Side-chain swaps in a minibinder against a DUF6878 protein

The target is a DUF6878 domain-containing protein from Rhodobacterales, possibly a single domain of it: MTDLQINFAETMAKWQAERDAANKAARNELLPQLRGLGITEVVAEYEGYGDSGNIEDVTVQPAGIALPDDLVTKVGDFAWSVAYHQHPGFENNEGGYGTLTWDVSADSIALDHADRYVECSHSFDEGL

The starting binder is a 64-residue miniprotein: QSHFRFPALEGAKGDTERQLYHWAKNEAKAFLKYLGLDPEDNEELYREITEQILEQMKEALKNQ

All structures and outcomes here are computed from modelled interfaces, and none is measured.

Candidate 1 makes H22->P and Y34->E in the binder's first helix. H22 rests against target D115 and Y117, while Y34 lies on target W15 and hydrogen-bonds to E18. How does it compare with the reference, the best design so far, which is initially the starting binder?

Result: It is strongly disfavored by the calculation. The binder shifts, P22 keeps only target Y117, and E34 keeps W15 without the bond to E18. Proline may strain the helix, and glutamate may be repelled by E18.

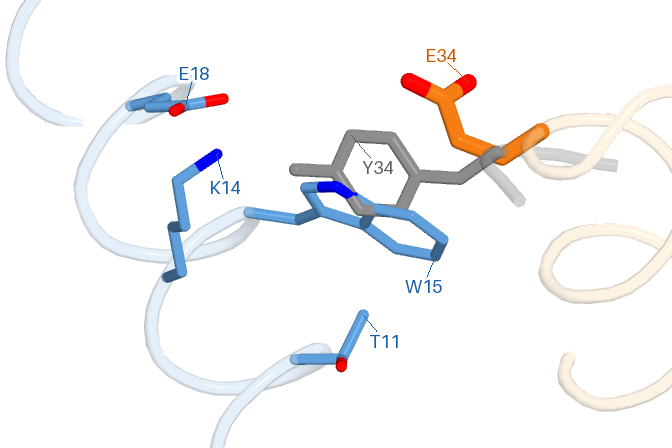
Y34->E near target W15 and E18, with the old side chain gray, the new one orange and target residues blue. These views use one predicted model apiece and draw its polar contacts as dashes; the discussion ignores those that don't recur across predictions.

Candidate 2 pairs F4->Y, in the binder's opening loop, with K29->I in the first helix. F4 touches target A9, M12 and A13, and K29 meets target N92 and forms a salt bridge with D51. What happens?

Result: The score is about level with the reference. Y4 has no stable contact and I29 retains only target N92, so neither the loop contacts nor this salt bridge appears essential.

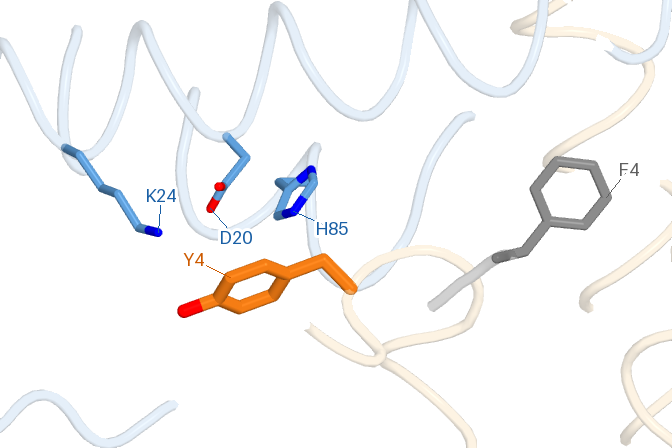
F4->Y with target D20, K24 and H85, the old binder overlaid on the new pose.

Candidate 3 changes R18->S and F31->A, both in the first helix. R18 lies along target Y117 and pairs with the charge of E119, while F31 sits against target T11, M12 and W15. What do smaller side chains do here?

Result: The candidate underperforms badly in silico, and no reliable pose emerges. Losing the charge pair, the large hydrophobic ring or both could be responsible.

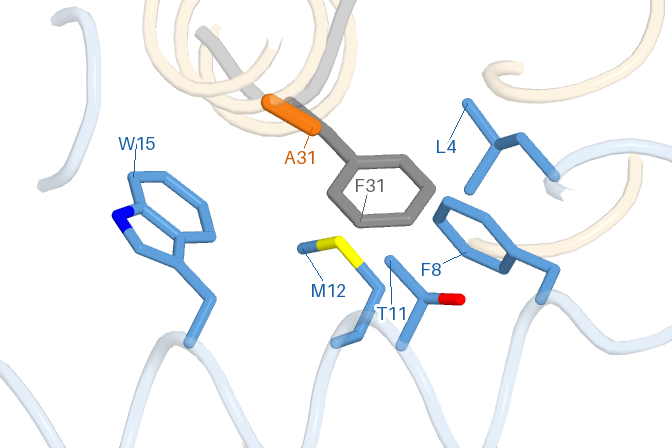
F31->A beside target F8, T11, M12 and W15.

Candidate 4 tries E27->W and Y34->L. E27 contacts target M12, W15 and P88, with a hydrogen bond between its backbone and that of P88. Y34 engages target W15 and E18. How does this more hydrophobic helix fare?

Result: It is far inferior by the score. W27 loses target W15 and the backbone bond, L34 loses E18, and binder A30 and F31 also come off W15. The swaps seem to unsettle the packing around that tryptophan.

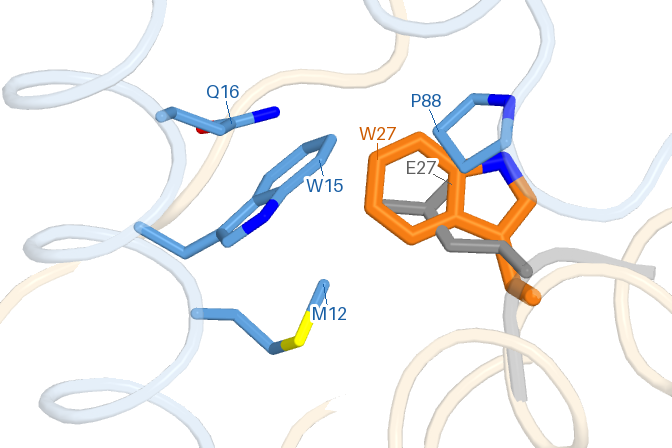
E27->W among target M12, W15, Q16 and P88.

Candidate 5 alters the binder's N-terminal end with F4->W, R5->K and P7->G. F4 touches target A9, M12 and A13, R5 makes a backbone hydrogen bond to target Q16, and P7 meets target Q86. What follows?

Result: The calculation shows no real preference. The pose moves, W4 and K5 only graze target Q86, and G7 makes no lasting contact. Binder H3 picks up target Q16 and H85, suggesting that this end can settle in several ways.

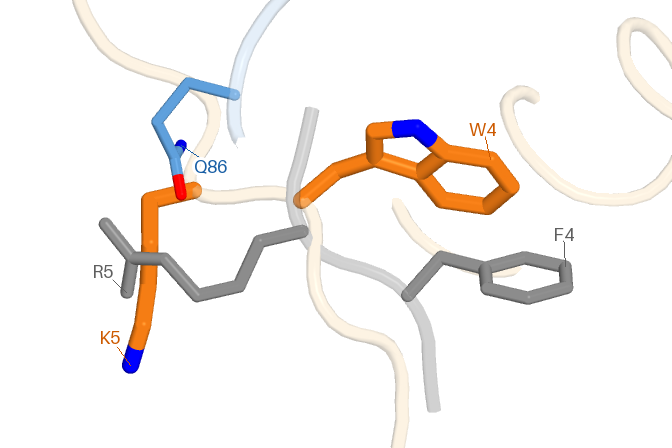
F4->W and R5->K near target Q86, the old binder overlaid on the new pose.

Candidate 6 combines Q19->E, W23->A and A30->P in the first helix. Q19 has no steady partner, W23 hydrogen-bonds to target D115, and A30 sits against target W15 and P88. Which way does the prediction go?

Result: This candidate outperforms the reference in silico and replaces it, carrying all three swaps forward. P30 reaches target Y84 and G89 as well as W15 and P88, E19 brushes Y117, and A23 leaves D115. The proline's wider contact may help, but no swap can be credited alone.

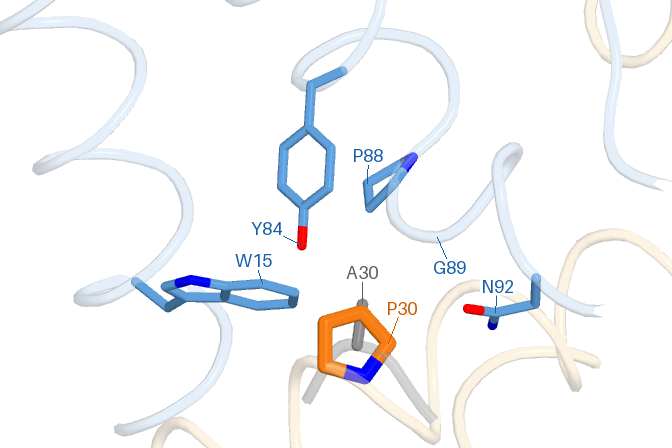
A30->P among target W15, Y84, P88, G89 and N92.

Candidate 7 introduces K29->S and F31->V. In the new reference, K29 forms a salt bridge with target D51, and F31 nestles among target F8, T11, M12 and W15. What is the effect?

Result: The calculation heavily disfavors it and yields no dependable pose. Since candidate 2 gave up the K29 salt bridge at no net cost, suspicion falls more on valine, which is probably too short to replace the ring.

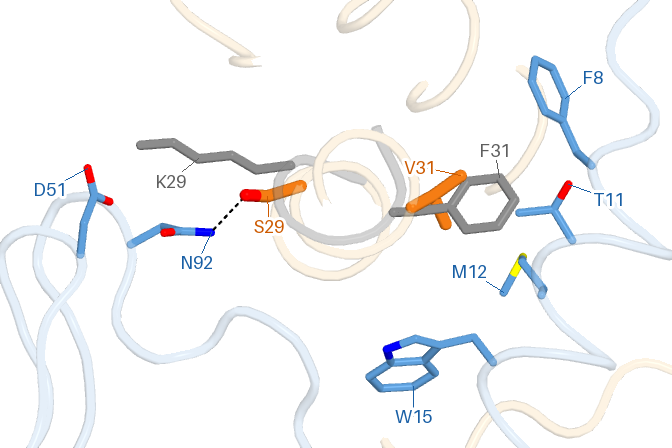
F31->V and K29->S with target F8, M12, W15 and D51.

Candidate 8 makes R5->Y, F31->L and, in the second helix, I53->F. R5 currently has no stable contact, F31 occupies the target patch from F8 to W15, and I53 touches target F8 and M12. How does this redistribution of bulk score?

Result: It is greatly inferior, with no trustworthy pose. Leucine may fill the patch less well than a flat ring, or F53 may crowd it.

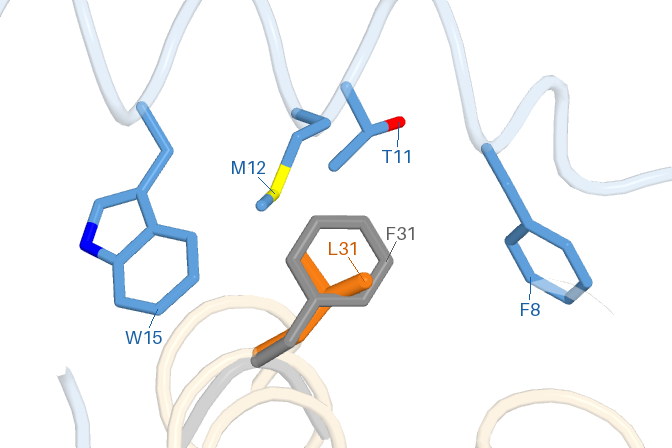
F31->L against target F8, T11, M12 and W15.

Candidate 9 couples N26->Y with I53->F. N26, in the first helix, touches target G89 and makes a backbone hydrogen bond with N92, while I53 rests on target F8 and M12. What do two added rings do?

Result: In silico the candidate falls far behind, and its placement is uncertain. Tyrosine may be too large beside the target loop, though I53->F, shared with candidate 8, is also a suspect.

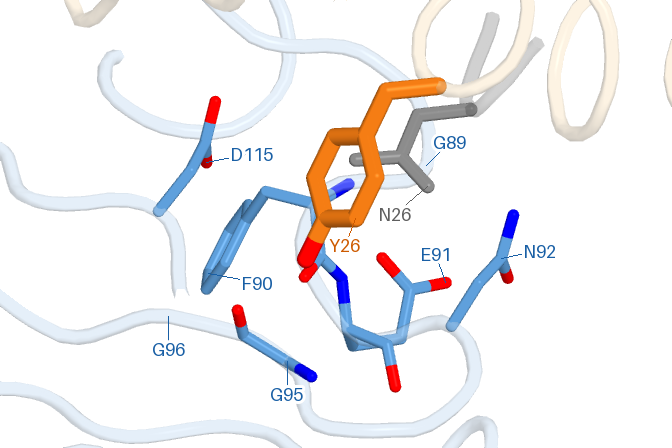
N26->Y near target G89, F90 and N92, the variant overlaid on the earlier design's pose.

Candidate 10 applies H22->V and P30->A, restoring the original alanine. H22 contacts target D115 and Y117, and P30 contacts target W15, Y84, P88 and G89. How does it compare?

Result: It is favored by the calculation and becomes the reference. V22 keeps only target Y117 and A30 only W15, but the pose shifts so that binder N26 and K29 hydrogen-bond to target N93. Those bonds, or a more regular helix, may explain the gain. The proline's extra contacts are evidently dispensable.

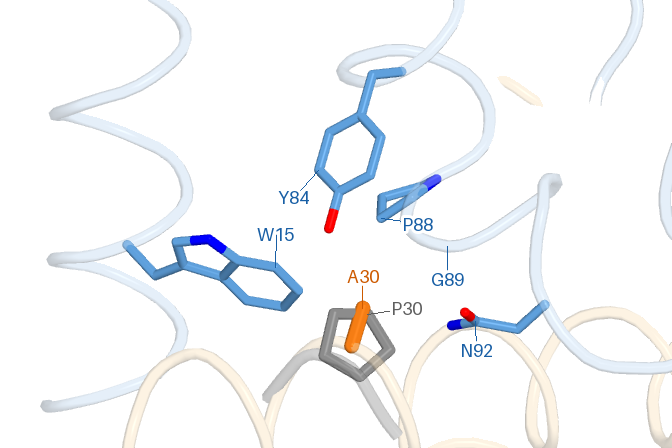
P30->A near target W15, Y84, P88 and G89.

Candidate 11 has R5->M in the opening loop and Q52->K in the second helix. R5 only skims target M12 and Q16, while Q52 leans on target F8. What is the outcome?

Result: By the score it is superior, and both swaps enter the reference. M5 has no steady contact, K52 stays on target F8, and binder I53 regains F8. Lysine's long hydrocarbon stem may suit that ring, but these small contact changes do not clearly explain the gain.

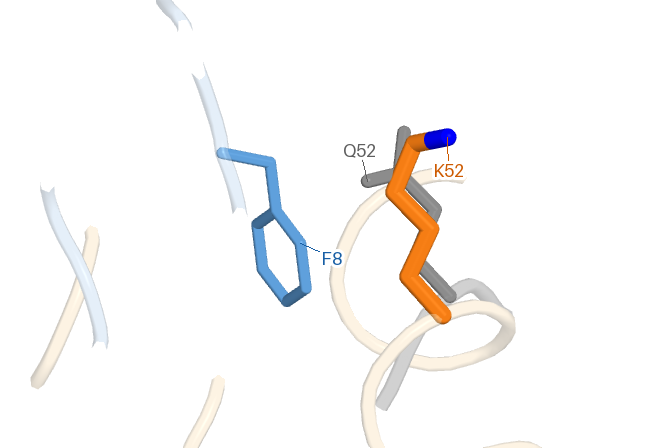
Q52->K beside target F8.

Candidate 12 makes T16->S and K29->I in the first helix. T16 has no regular partner, whereas K29 now touches target N92, pairs with D51 and hydrogen-bonds to N93. How does the prediction respond?

Result: The two designs are roughly tied in silico, so the reference stays. S16 remains free and I29 keeps only target N92. Binder N26 loses its bond to N92 but gains target G89 and F90, which may compensate.

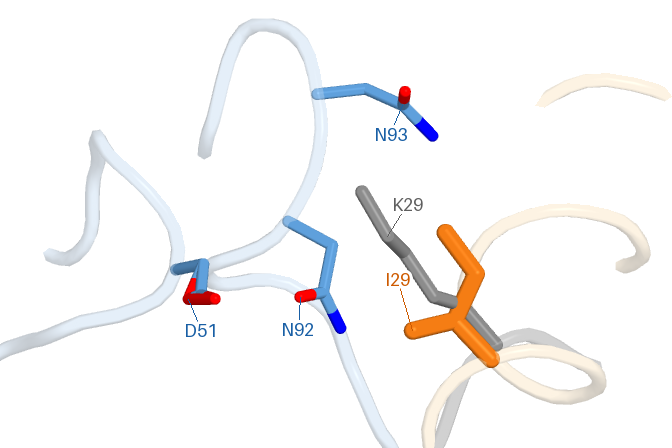
K29->I near target D51, N92 and N93.

Candidate 13 changes H3->P and M5->S in the opening loop, where neither residue holds a steady contact. Does the score move?

Result: It hardly changes, and neither swap is kept. P3 stays unengaged, S5 makes a backbone hydrogen bond to target Q16, and binder Q56 leaves target F8. Again the loop seems to matter little.

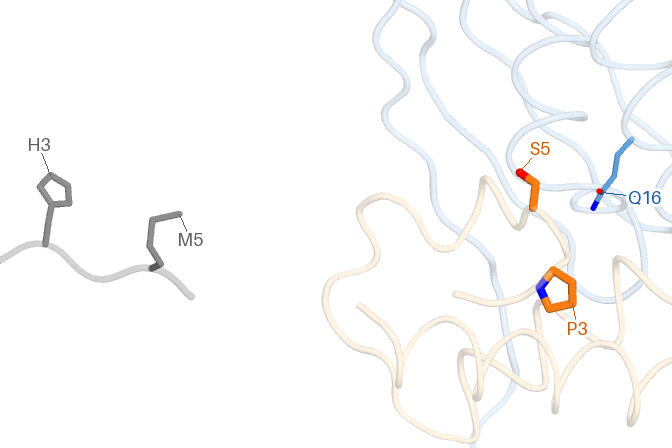
M5->S and H3->P near target Q16, the old binder overlaid on the new pose.

Candidate 14 brings in K25->M and N26->V. K25 makes only glancing contact with target N93, while N26 hydrogen-bonds to N93 and, through a backbone bond, to N92. What do nonpolar replacements do?

Result: They are sharply disfavored by the calculation, leaving no convincing pose. As with candidate 9, the small polar amide of N26 is gone, which suggests that it suits this target loop, although neither candidate changes it alone.

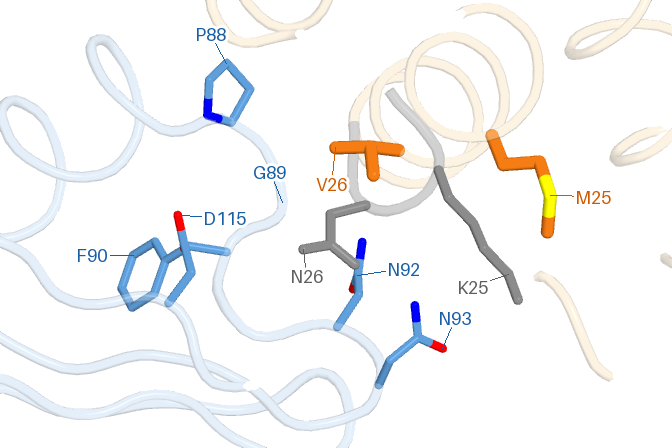
N26->V and K25->M beside target G89, F90, N92 and N93.

Candidate 15 joins M5->S, K29->I and L37->I, the latter in the loop between the helices. M5 and L37 have no stable partners, and K29 engages target D51, N92 and N93. Where does it land?

Result: It scores on a par with the reference, which is retained. S5 brushes target Q16, I37 stays free, and I29 keeps N92 as binder N26 gains target G89 and F90. Packing again appears able to stand in for the lysine's polar contacts.

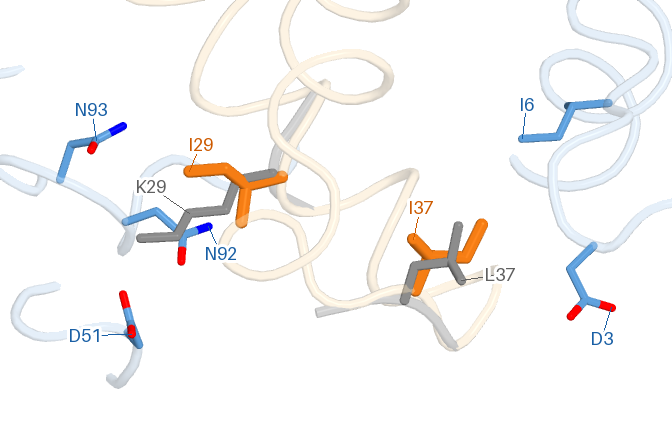
K29->I and L37->I with target I6, D51, N92 and N93.

Candidate 16 makes Y34->F and L35->Y at the end of the first helix. Y34 lies against target W15 and E18 and hydrogen-bonds to E18, while L35 touches target I6. How does the pair perform?

Result: It underperforms by a wide margin in silico. F34 keeps target W15 but has no hydroxyl for E18, and Y35 meets L4 and T11 instead of I6 as the pose shifts. The missing bond and the added bulk are both plausible causes.

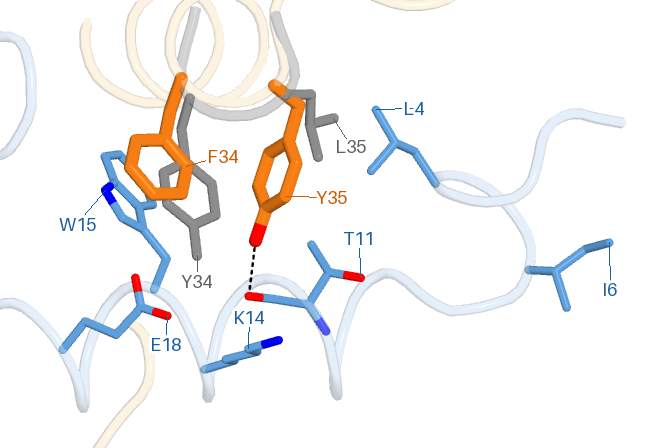
Y34->F and L35->Y near target L4, I6, T11, W15 and E18.

Candidate 17 combines R18->K, L37->P and K52->G. R18 lies on target Y117 and E119 and forms a salt bridge with E119, L37 has no steady contact, and K52 rests on target F8. What happens?

Result: The candidate is inferior by the score. K18 preserves target Y117 and the salt bridge, and P37 stays free, but G52, I53 and Q56 of the binder all lose target F8. Although binder I49 picks it up, poorer coverage of that ring and a helix loosened by glycine are likely costs.

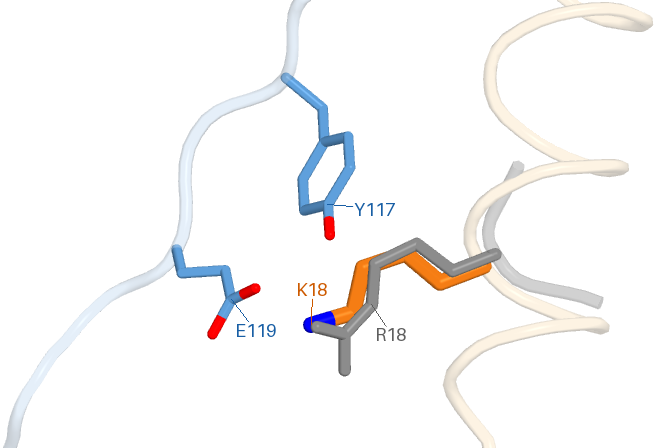
R18->K beside target Y117 and E119.

Candidate 18 tries K33->L and Y34->R. K33, in the first helix, forms a salt bridge with target D51 and hydrogen-bonds to N92, and Y34 engages target W15 and E18. How does moving the positive charge along the helix fare?

Result: The calculation disfavors it. L33 scarcely reaches its former partners. R34 keeps target W15 and forms a salt bridge with E18, but sits near the like charge of target R19, while binder E27 and A30 lose W15. The new charge pair apparently does not offset these costs.

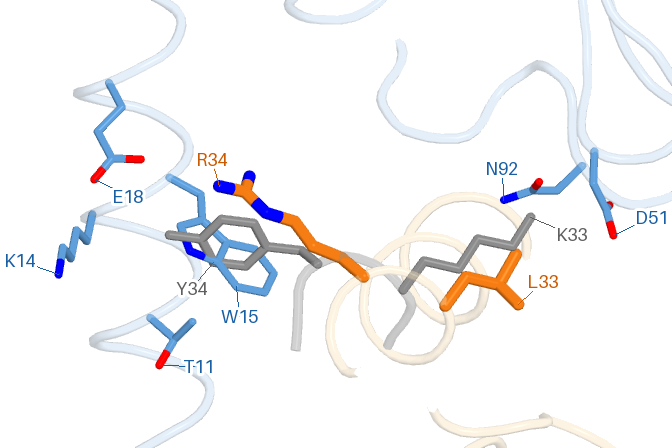
Y34->R and K33->L with target W15, E18, D51 and N92.

The best design overall is candidate 11, which carries R5->M, Q19->E, H22->V, W23->A and Q52->K. It far outperforms the starting binder in silico, and its interface is predicted with confidence.

Its sequence is: QSHFMFPALEGAKGDTERELYVAAKNEAKAFLKYLGLDPEDNEELYREITEKILEQMKEALKNQ

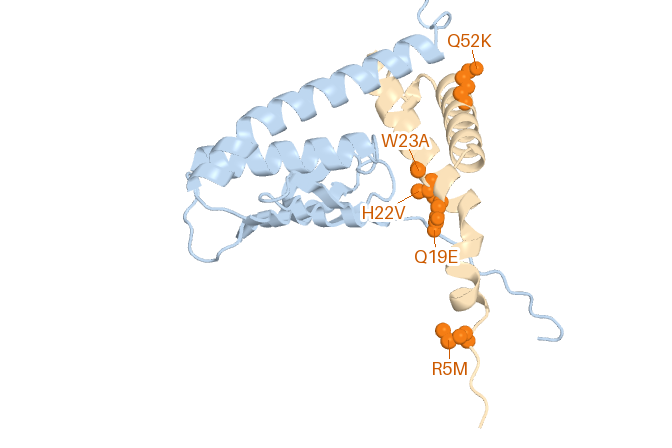
The whole final complex, with the target pale blue, the binder pale orange and side chains that differ from the start as orange spheres.

The predictions favor a binder that covers the target's helical patch of F8, T11, M12 and W15. Binder F31 supplies a large hydrophobic ring at its center, and Y34 offers a ring for target W15 plus a hydroxyl for E18. Around them, binder E27 and a small A30 meet W15, L35 meets I6, and K52, I53 and Q56 cover F8.

Along the target's loops, the predictions favor polar partners: binder N26 for N92 and N93, K33 for D51 and N92, and a long positive side chain at position 18 for Y117 and E119, with V22 also on Y117. Position 29 accepts lysine or isoleucine, and the opening loop tolerates varied residues.

Because swaps always come in groups, the warnings are inferences. The calculations argue against shrinking F31, replacing N26 or Y34, adding bulky rings at binder positions 27, 35 or 53, and placing proline at 22 or glycine at 52.